A binder for this site on the nucleoside triphosphatase nudI from Hyphomicrobiales faced a mixed chemical problem: an exposed strand offered backbone hydrogen bonds and hydrophobic side chains, while the surface beside it was rich in acidic residues, which are costly to bury without a polar partner.

Target sequence: MSEPVVTASALLVNESGQVLFGLRADWKKAWPGHWDAIGGRVEPDETPDDAMGREVHEEAGVMPTEFLWLDCVPERRPDVYGDALHHVYAVTAWTGGVPESVCDEHTEIGWFAPEELDALTNLADIDYVRLAGVATRQRQAVSGG

Starting binder sequence: LERLRPDERPKPPPGHFLVVFMDWRPAENGNPDEYDVYYNYYAYDPDDDTRTLLHVHPVRRARRR

Modelled complex:
């Protein structure tokens, strides 16, 4: 049995409590046409924290400056897309301007309140409804200073 | 500060959150496609809104866009 793929996924949370998601391009092998967190595979010789920072910079064009690790969740459809372990982060601050789609992996990006995610029929992982809620609460907690 | 492996995070005291700051700097090796990333790990006390430095991770290299 091979080792599962490890990924790092970032929930960028703005001051309004909305979370950034990207609409996966139709050519993507896993979850095509679904809204997903910004992120990707952890490469050899990097940690999940390193991969989180790299993927946010590569895909959204900003550099994370403050984060919390939230959870590690298994791939919901290992029977279709293979085993994977997804590290999920709340990114509560960044530099480099306004996040935007800077690669071809997403056809669109959008800011969603956690309750708006619950209404989507094409969310890649339903755990994001819960985790976005956690991320917004964590941003509020750490911003209280 | 205790030395940690690259894949370890320090444990904050009970009731605290671990908050991590990343400081992105131009790579000292001169490669324009890379950054040096410094990680600072803090225990955040929500009861009195304070942050206490727990650990500074060794420099990590990341690629620029």
């Amino acid at each position: 049995m091979s080792e599962p793929v490890v990924t790092a996924s970032a929930l960028l949370v703005n001051e309004s409590g909305q979370v950034l998601f990207g609409l996966r391009a139709d050519w993507k092998k896993a979850w095509p046409g679904h809204w997903d967190a910004i992120g990707g595979r952890v490469e050899p010789d990097e940690t999940p924290d390193d991969a989180m920072g790299r993927e946010v910079h590569e895909e959204a064009g900003v550099m994370p400056t403050e984060f919390l690790w939230l959870d590690c969740v298994p791939e919901r459809r290992p029977d279709v897309y293979g085993d994977a372990l997804h590290h999920v982060y709340a990114v509560t601050a960044w530099t480099g301007g306004v996040p935007e789609s800077v690669c071809d992996e997403h056809t669109e990006i959008g800011w969603f309140a956690p309750e708006e995610l619950d209404a989507l029929t094409n969310l890649a992982d339903i755990d994001y409804v819960r985790l976005a809620g956690v991320a917004t609460r964590q941003r509020q907690a750490v911003s209280g200073g | 500060l205790e030395r940690l492996r690259p894949d370890e995070r320090p444990k904050p005291p009970p009731g605290h959150f671990l908050v991590v700051f990343m400081d992105w700097r131009p790579a000292e090796n001169g490669n324009p496609d890379e950054y040096d990333v410094y990680y600072n790990y803090y225990a955040y006390d929500p009861d009195d809104d304070t942050r206490t430095l727990l650990h500074v991770h060794p420099v990590r290299r990341a690629r620029r866009r």

Nothing was measured in the lab; all structures and outcomes were computed predictions. The 65-residue minibinder began with its first strand paired to the target's strand, binder Val20 and Met22 making backbone hydrogen bonds with target Phe67 and Thr65. This design was the first lead, and every mutation below was made in the binder.

## Mutant 1: positions 49 and 65

Our calculations indicated that aspartate 49 to tyrosine with arginine 65 to tyrosine strongly disfavored complex formation. Binder Asp49 had only grazed target Gly144, and Arg65 had rested against target Glu58. The mutant could not be placed reliably, which those peripheral contacts did not readily explain.

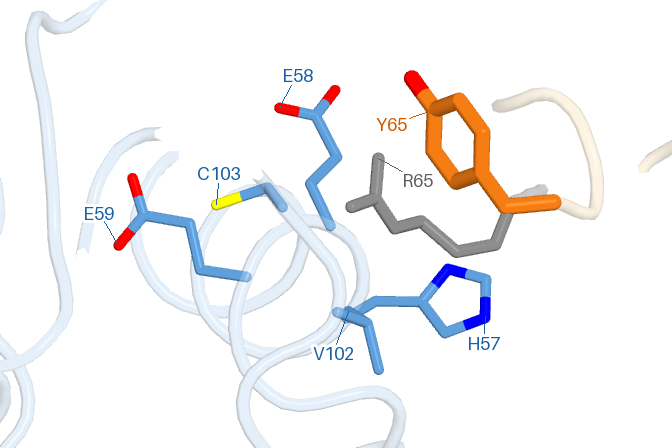
Arginine 65 to tyrosine, overlaid on the earlier pose, with the old side chain gray, the new one orange, and target His57, Glu58 and Glu59 blue. The close-ups each come from a single predicted structure, whose polar contacts are dashed; the text counts only contacts that most of the models share.

## Mutant 2: positions 17 and 61

The variant with phenylalanine 17 to tyrosine and arginine 61 to tyrosine was predicted to bind better than the starting design, and became the current lead. Tyr17 kept its predecessor's contacts with target Leu68 and Gln138 and added Ala141 and Val142. Position 61, previously without a stable partner, now lay against target Arg54, where a ring plausibly suited better than another positive charge. Either mutation could have supplied the gain.

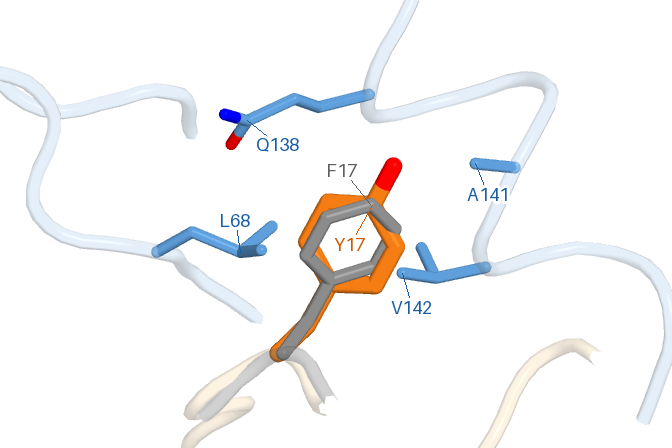
Phenylalanine 17 to tyrosine, with target Leu68, Gln138, Ala141 and Val142.

## Mutant 3: positions 24 and 61

With tryptophan 24 to proline and tyrosine 61 to arginine, binding was expected to weaken sharply. No dependable pose emerged. Trp24 had covered target His57, Met63 and Pro64 and hydrogen-bonded to the Pro64 backbone. Proline lacks that donor and tends to disrupt strands, making it the likelier cause, although the ring against target Arg54 was also removed.

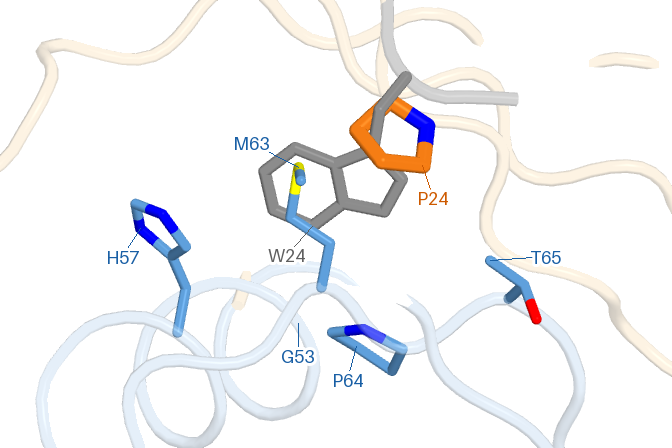
Tryptophan 24 to proline, overlaid on the earlier pose, with target His57, Met63 and Pro64.

## Mutant 4: positions 24 and 44

Predicted affinity after tryptophan 24 to tyrosine and tyrosine 44 to phenylalanine was about unchanged, so the current lead stayed. Tyr24 gave up target His57 but retained Met63, Pro64 and the hydrogen bond, suggesting that another aromatic donor could fill the role. Phe44 touched target Ala141 and Val142 without needing a hydroxyl.

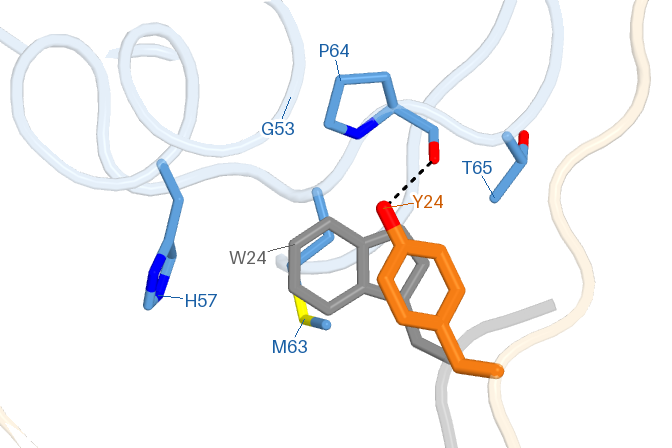
Tryptophan 24 to tyrosine, with target His57, Met63 and Pro64.

## Mutant 5: positions 4 and 9

Our calculations indicated that leucine 4 to phenylalanine with arginine 9 to histidine was roughly neutral toward complex formation, and neither was kept. Arg9 had formed a salt bridge with target Asp49, lain against Trp69 and hydrogen-bonded to Tyr89. His9 kept target Trp69 and hydrogen-bonded to Asp49, apparently an adequate substitute. Phe4 merely brushed target Trp69.

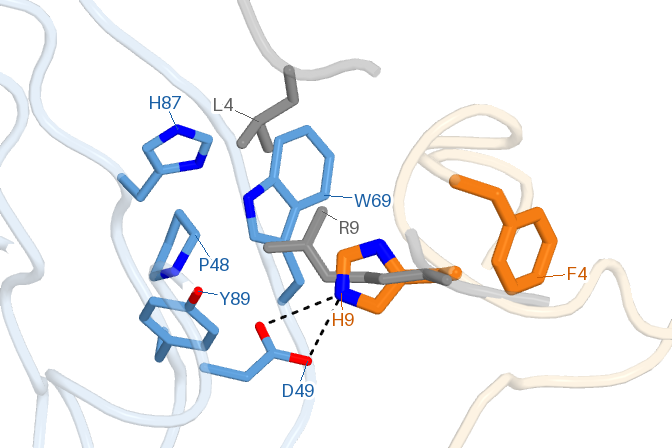
Arginine 9 to histidine and leucine 4 to phenylalanine, with target Asp49, Trp69 and Tyr89.

## Mutant 6: positions 4 and 24

The variant with leucine 4 to phenylalanine and tryptophan 24 to arginine was modelled as a far worse binder than the current lead. Its placement was uncertain. Since Phe4 had been tolerated in mutant 5, suspicion fell on exchanging the ring over target Met63 and Pro64 for a flexible, charged chain.

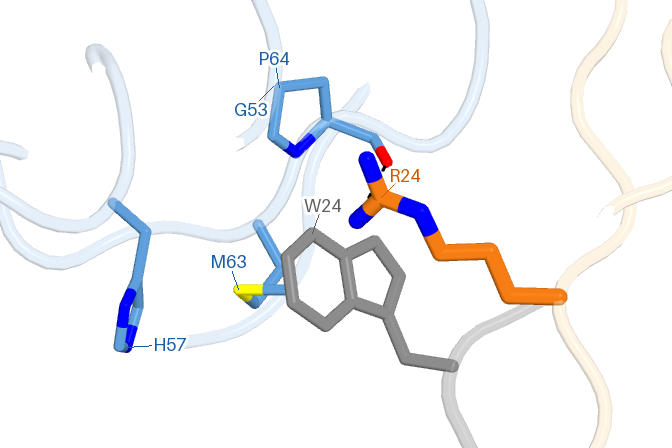
Tryptophan 24 to arginine, with target Gly53, His57, Met63 and Pro64.

## Mutant 7: positions 20 and 57

With valine 20 to lysine and histidine 57 to phenylalanine, the hold on the target was expected to weaken greatly. Lys20 gained a salt bridge to target Asp49 but lost the backbone hydrogen bond to Phe67, while binder Phe57 lost the histidine's hydrogen bond to target Asp50. The binder shifted, and its Arg9 left target Asp49 and Trp69. The new ion pair may have come at the expense of the existing one.

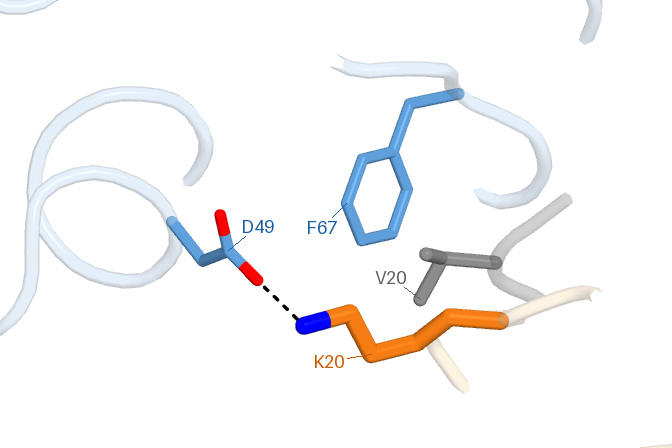
Valine 20 to lysine, with target Asp49 and Phe67.

## Mutant 8: positions 41 and 65

Computed affinity after tyrosine 41 to threonine and arginine 65 to lysine was reduced. Tyr41 had hydrogen-bonded to target Asp49, which threonine was probably too short to reach. Position 65 had no lasting contact before or after, so the lost bond was the more plausible explanation.

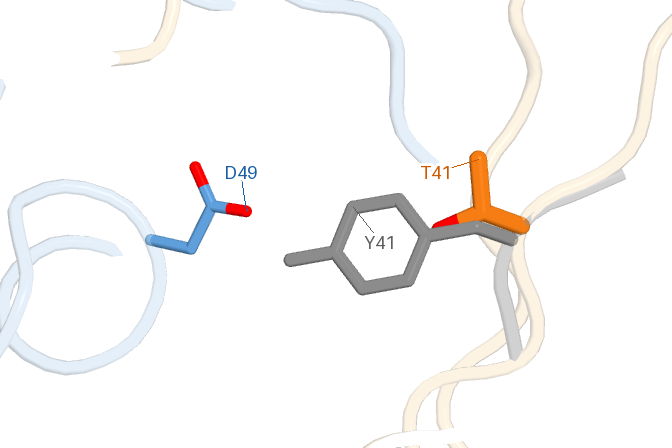
Tyrosine 41 to threonine, with target Asp49.

## Mutant 9: positions 22 and 57

Our calculations indicated that methionine 22 to lysine with histidine 57 to lysine heavily disfavored complex formation. No convincing complex remained. Met22 had nestled against target Pro64, Thr65 and Phe67, a largely nonpolar patch likely to resist a charge. Replacing binder His57, which had hydrogen-bonded to target Asp50, may also have contributed.

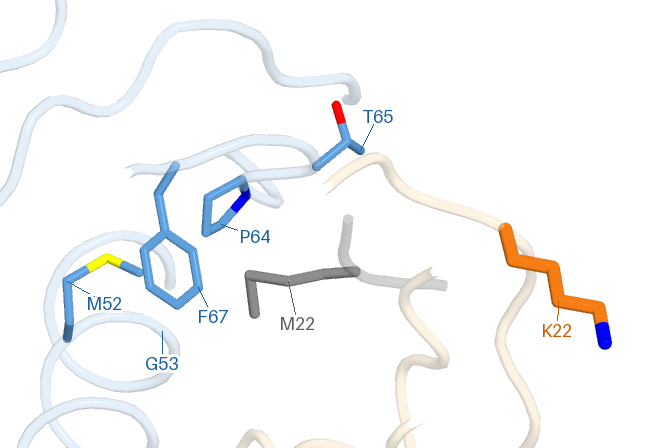
Methionine 22 to lysine, overlaid on the earlier pose, with target Pro64, Thr65 and Phe67.

## Mutant 10: positions 11 and 24

The variant with lysine 11 to arginine and tryptophan 24 to arginine was predicted to bind far worse than the current lead. It found no reliable position. Lys11 had no regular target partner and its replacement was conservative, again pointing to the loss of the Trp24 ring.

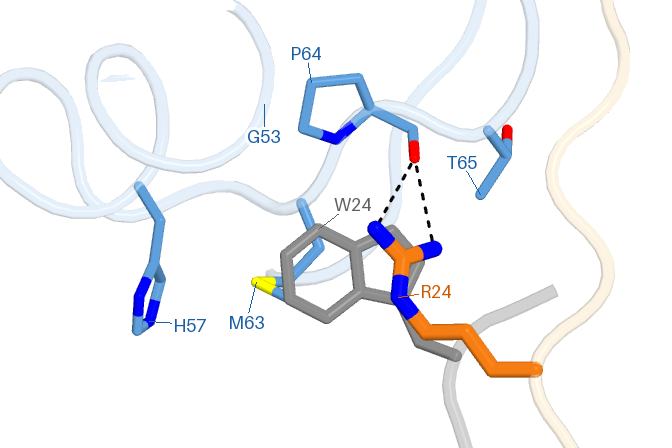
Tryptophan 24 to arginine, with target His57, Met63, Pro64 and Thr65.

## Mutant 11: positions 4 and 64

With leucine 4 to asparagine and arginine 64 to tyrosine, binding was expected to weaken. Arg64 had formed a salt bridge with target Glu43, whereas Tyr64 only skimmed target Arg54 and His57. Neither residue at position 4 engaged the target consistently, so the missing charge pair seemed the likelier cause.

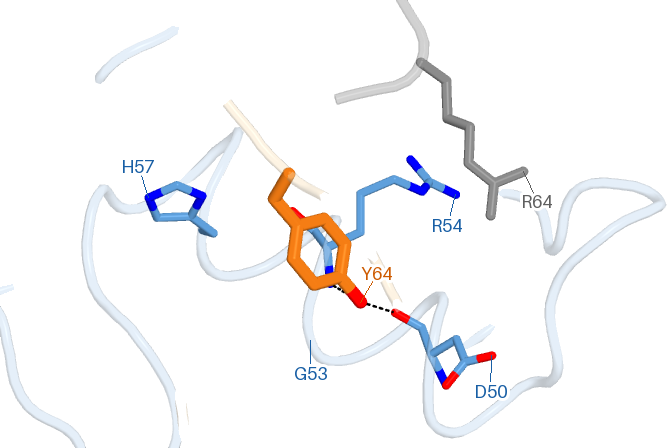
Arginine 64 to tyrosine, with the old binder overlaid on the new pose, near target Arg54 and His57.

## Mutant 12: positions 17 and 24

Predicted affinity after tyrosine 17 to arginine and tryptophan 24 to arginine was greatly reduced. The complex could not be modelled with confidence. Charges had replaced the rings at both ends of the first strand, one over target Leu68 and Val142, the other over Met63 and Pro64. Because Arg24 had already accompanied large losses, the effect of Arg17 remained unknown.

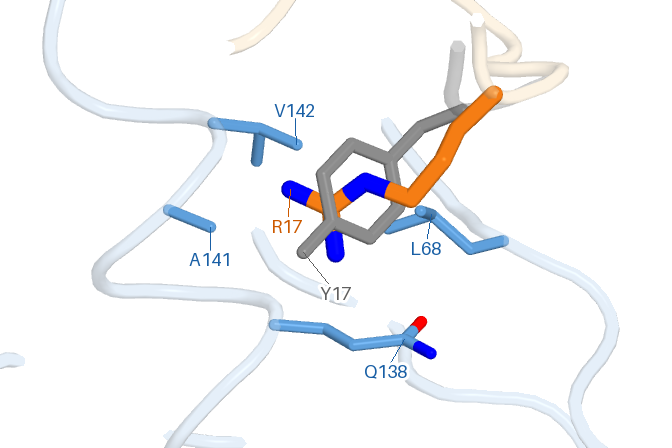
Tyrosine 17 to arginine, overlaid on the earlier pose, with target Leu68, Gln138, Ala141 and Val142.

## Mutant 13: positions 9 and 46

Our calculations indicated that arginine 9 to isoleucine with proline 46 to histidine disfavored complex formation. Ile9 still touched target Asp49 but lost Trp69 and Tyr89. Unlike arginine or histidine, it offered the carboxylate no polar partner, a likely cost. Binder Tyr17 also lost target Gln138, Ala141 and Val142, while position 46 remained unengaged.

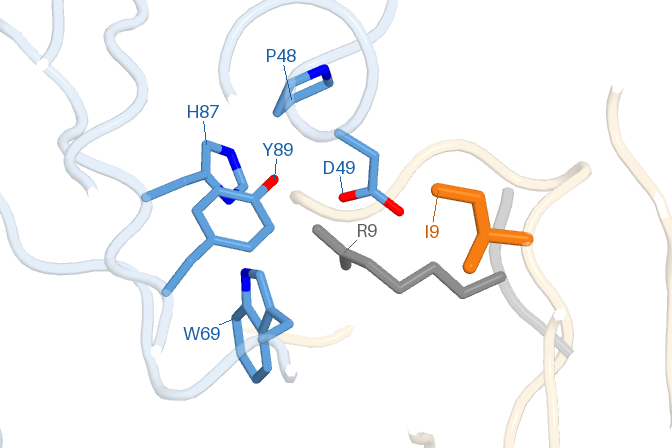
Arginine 9 to isoleucine, with target Asp49, Trp69 and Tyr89.

## Mutant 14: positions 22 and 65

The variant with methionine 22 to glutamine and arginine 65 to leucine was computed to be a much poorer binder than the current lead. Its pose was unresolved. With Arg65 making no persistent contact in the lead, this suggested that the patch around target Phe67 disfavored even an uncharged polar replacement for Met22.

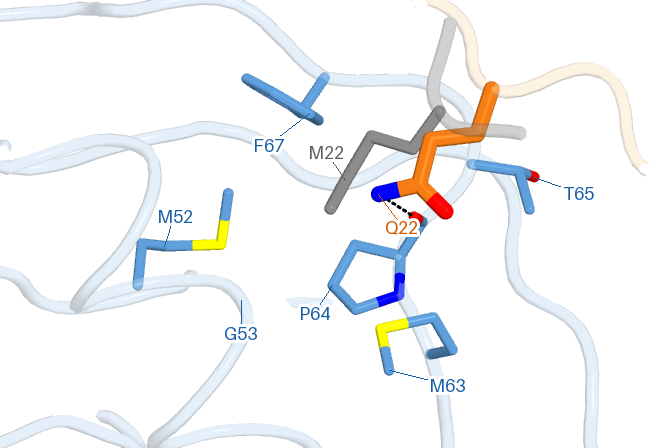
Methionine 22 to glutamine, with target Pro64, Thr65 and Phe67.

## Mutant 15: positions 20 and 24

With valine 20 to isoleucine and tryptophan 24 to proline, association was expected to weaken severely. As in mutant 3, Pro24 came with no trustworthy pose. Losing the ring over target Met63 and Pro64 may have sufficed, leaving open whether isoleucine could fit against target Phe67.

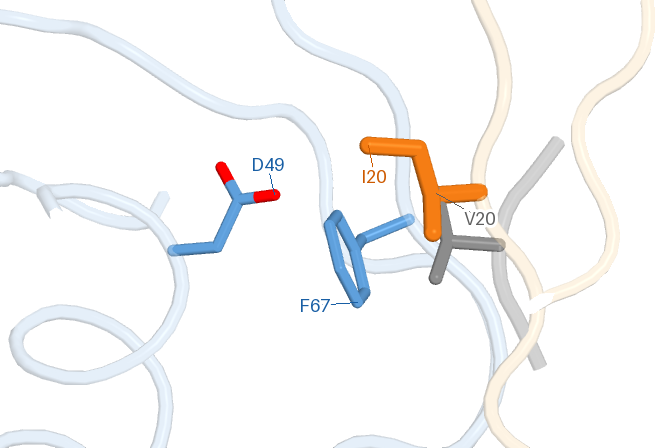
Valine 20 to isoleucine, with target Asp49 and Phe67.

## Mutant 16: positions 9 and 63

Modelled affinity after arginine 9 to tryptophan and arginine 63 to leucine fell steeply. No clear binding mode was found. Arg63 had only glanced off target His57, so the larger cost probably lay in replacing Arg9, the salt-bridge partner of target Asp49, with a bulky neutral ring.

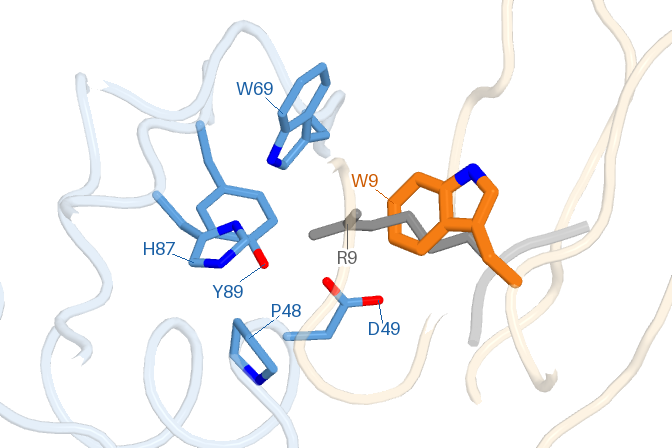
Arginine 9 to tryptophan, with target Asp49, Trp69 and Tyr89.

## Mutant 17: positions 20 and 21

Our calculations indicated that valine 20 to tyrosine with phenylalanine 21 to tyrosine strongly disfavored complex formation. The binder's position became uncertain. Val20 had sat against target Phe67, and Phe21 against target Glu66. A large ring at position 20 may have pushed the paired strands apart, though neither mutation was tested alone.

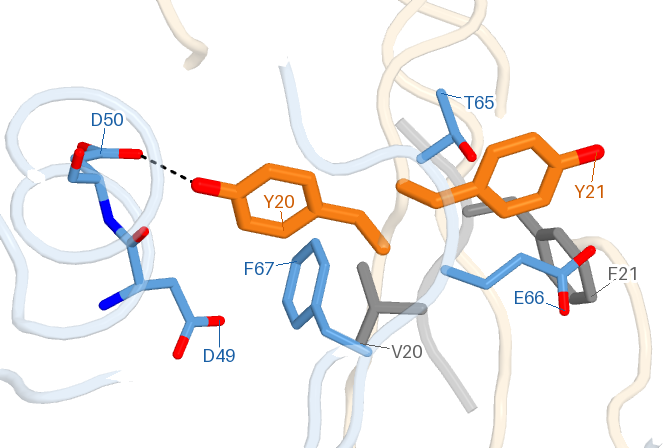
Valine 20 to tyrosine and phenylalanine 21 to tyrosine, with target Asp49, Glu66 and Phe67.

## Mutant 18: positions 21 and 59

The variant with phenylalanine 21 to histidine and valine 59 to tyrosine was predicted to bind better than the current lead, and replaced it. Val59 had scarcely reached target Asp50, whereas Tyr59 lay against both Asp50 and Glu46 and hydrogen-bonded to Glu46. His21 only lightly touched target Thr65 and Glu66, and binder Arg51 regained a salt bridge to Glu66. Both changes plausibly helped satisfy the acidic surface, but their shares could not be separated.

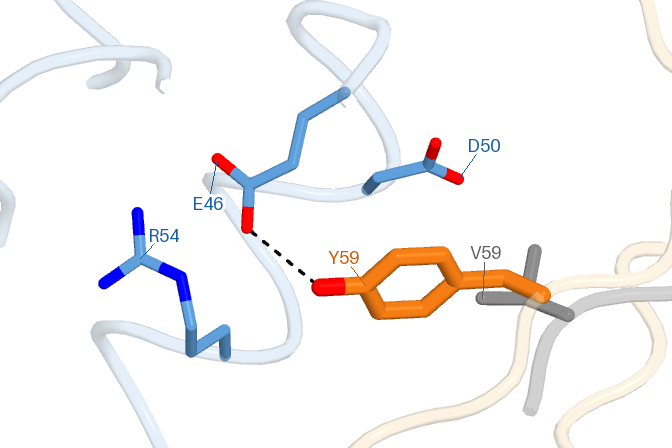
Valine 59 to tyrosine, with target Glu46, Asp50 and Arg54.

## The resulting design

Mutant 18 was the best overall, carrying Tyr17, His21, Tyr59 and Tyr61. It had a confidently modelled interface and was predicted to bind far better than the start.

Final sequence: LERLRPDERPKPPPGHYLVVHMDWRPAENGNPDEYDVYYNYYAYDPDDDTRTLLHVHPYRYARRR

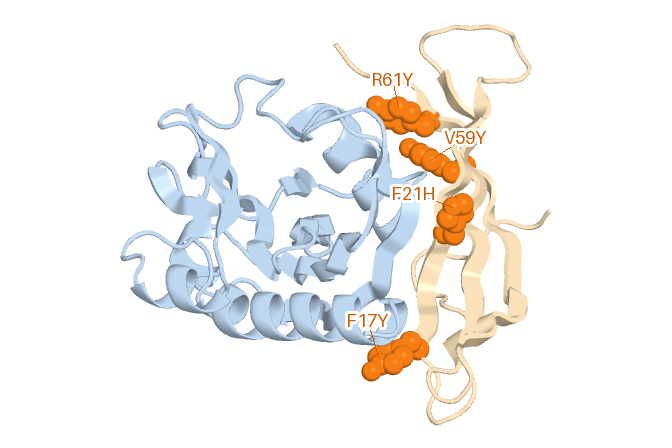
The final complex, with the target pale blue, the binder pale orange, and side chains that differ from the start as orange spheres.

The predictions favored a binder that kept its first strand paired with target Thr65 and Phe67, using a compact hydrophobic residue at position 20, nonpolar methionine at 22, and an aromatic hydrogen-bond donor, tryptophan or tyrosine, at 24. Around that core, they favored partners for the target's acids: arginine or histidine at 9 and tyrosine at 41 for target Asp49, histidine at 57 for target Asp50, tyrosine at 59 for target Glu46, and arginine at 51 for target Glu66. Tyrosines at 17 and 61 extended the packing onto the target's helices.

Because mutations came in pairs, single-position lessons remained inferences. The predictions argued against proline or arginine at 24, lysine or glutamine at 22, lysine or tyrosine at 20, isoleucine or tryptophan at 9, a short side chain at 41, and tyrosine in place of arginine at 64.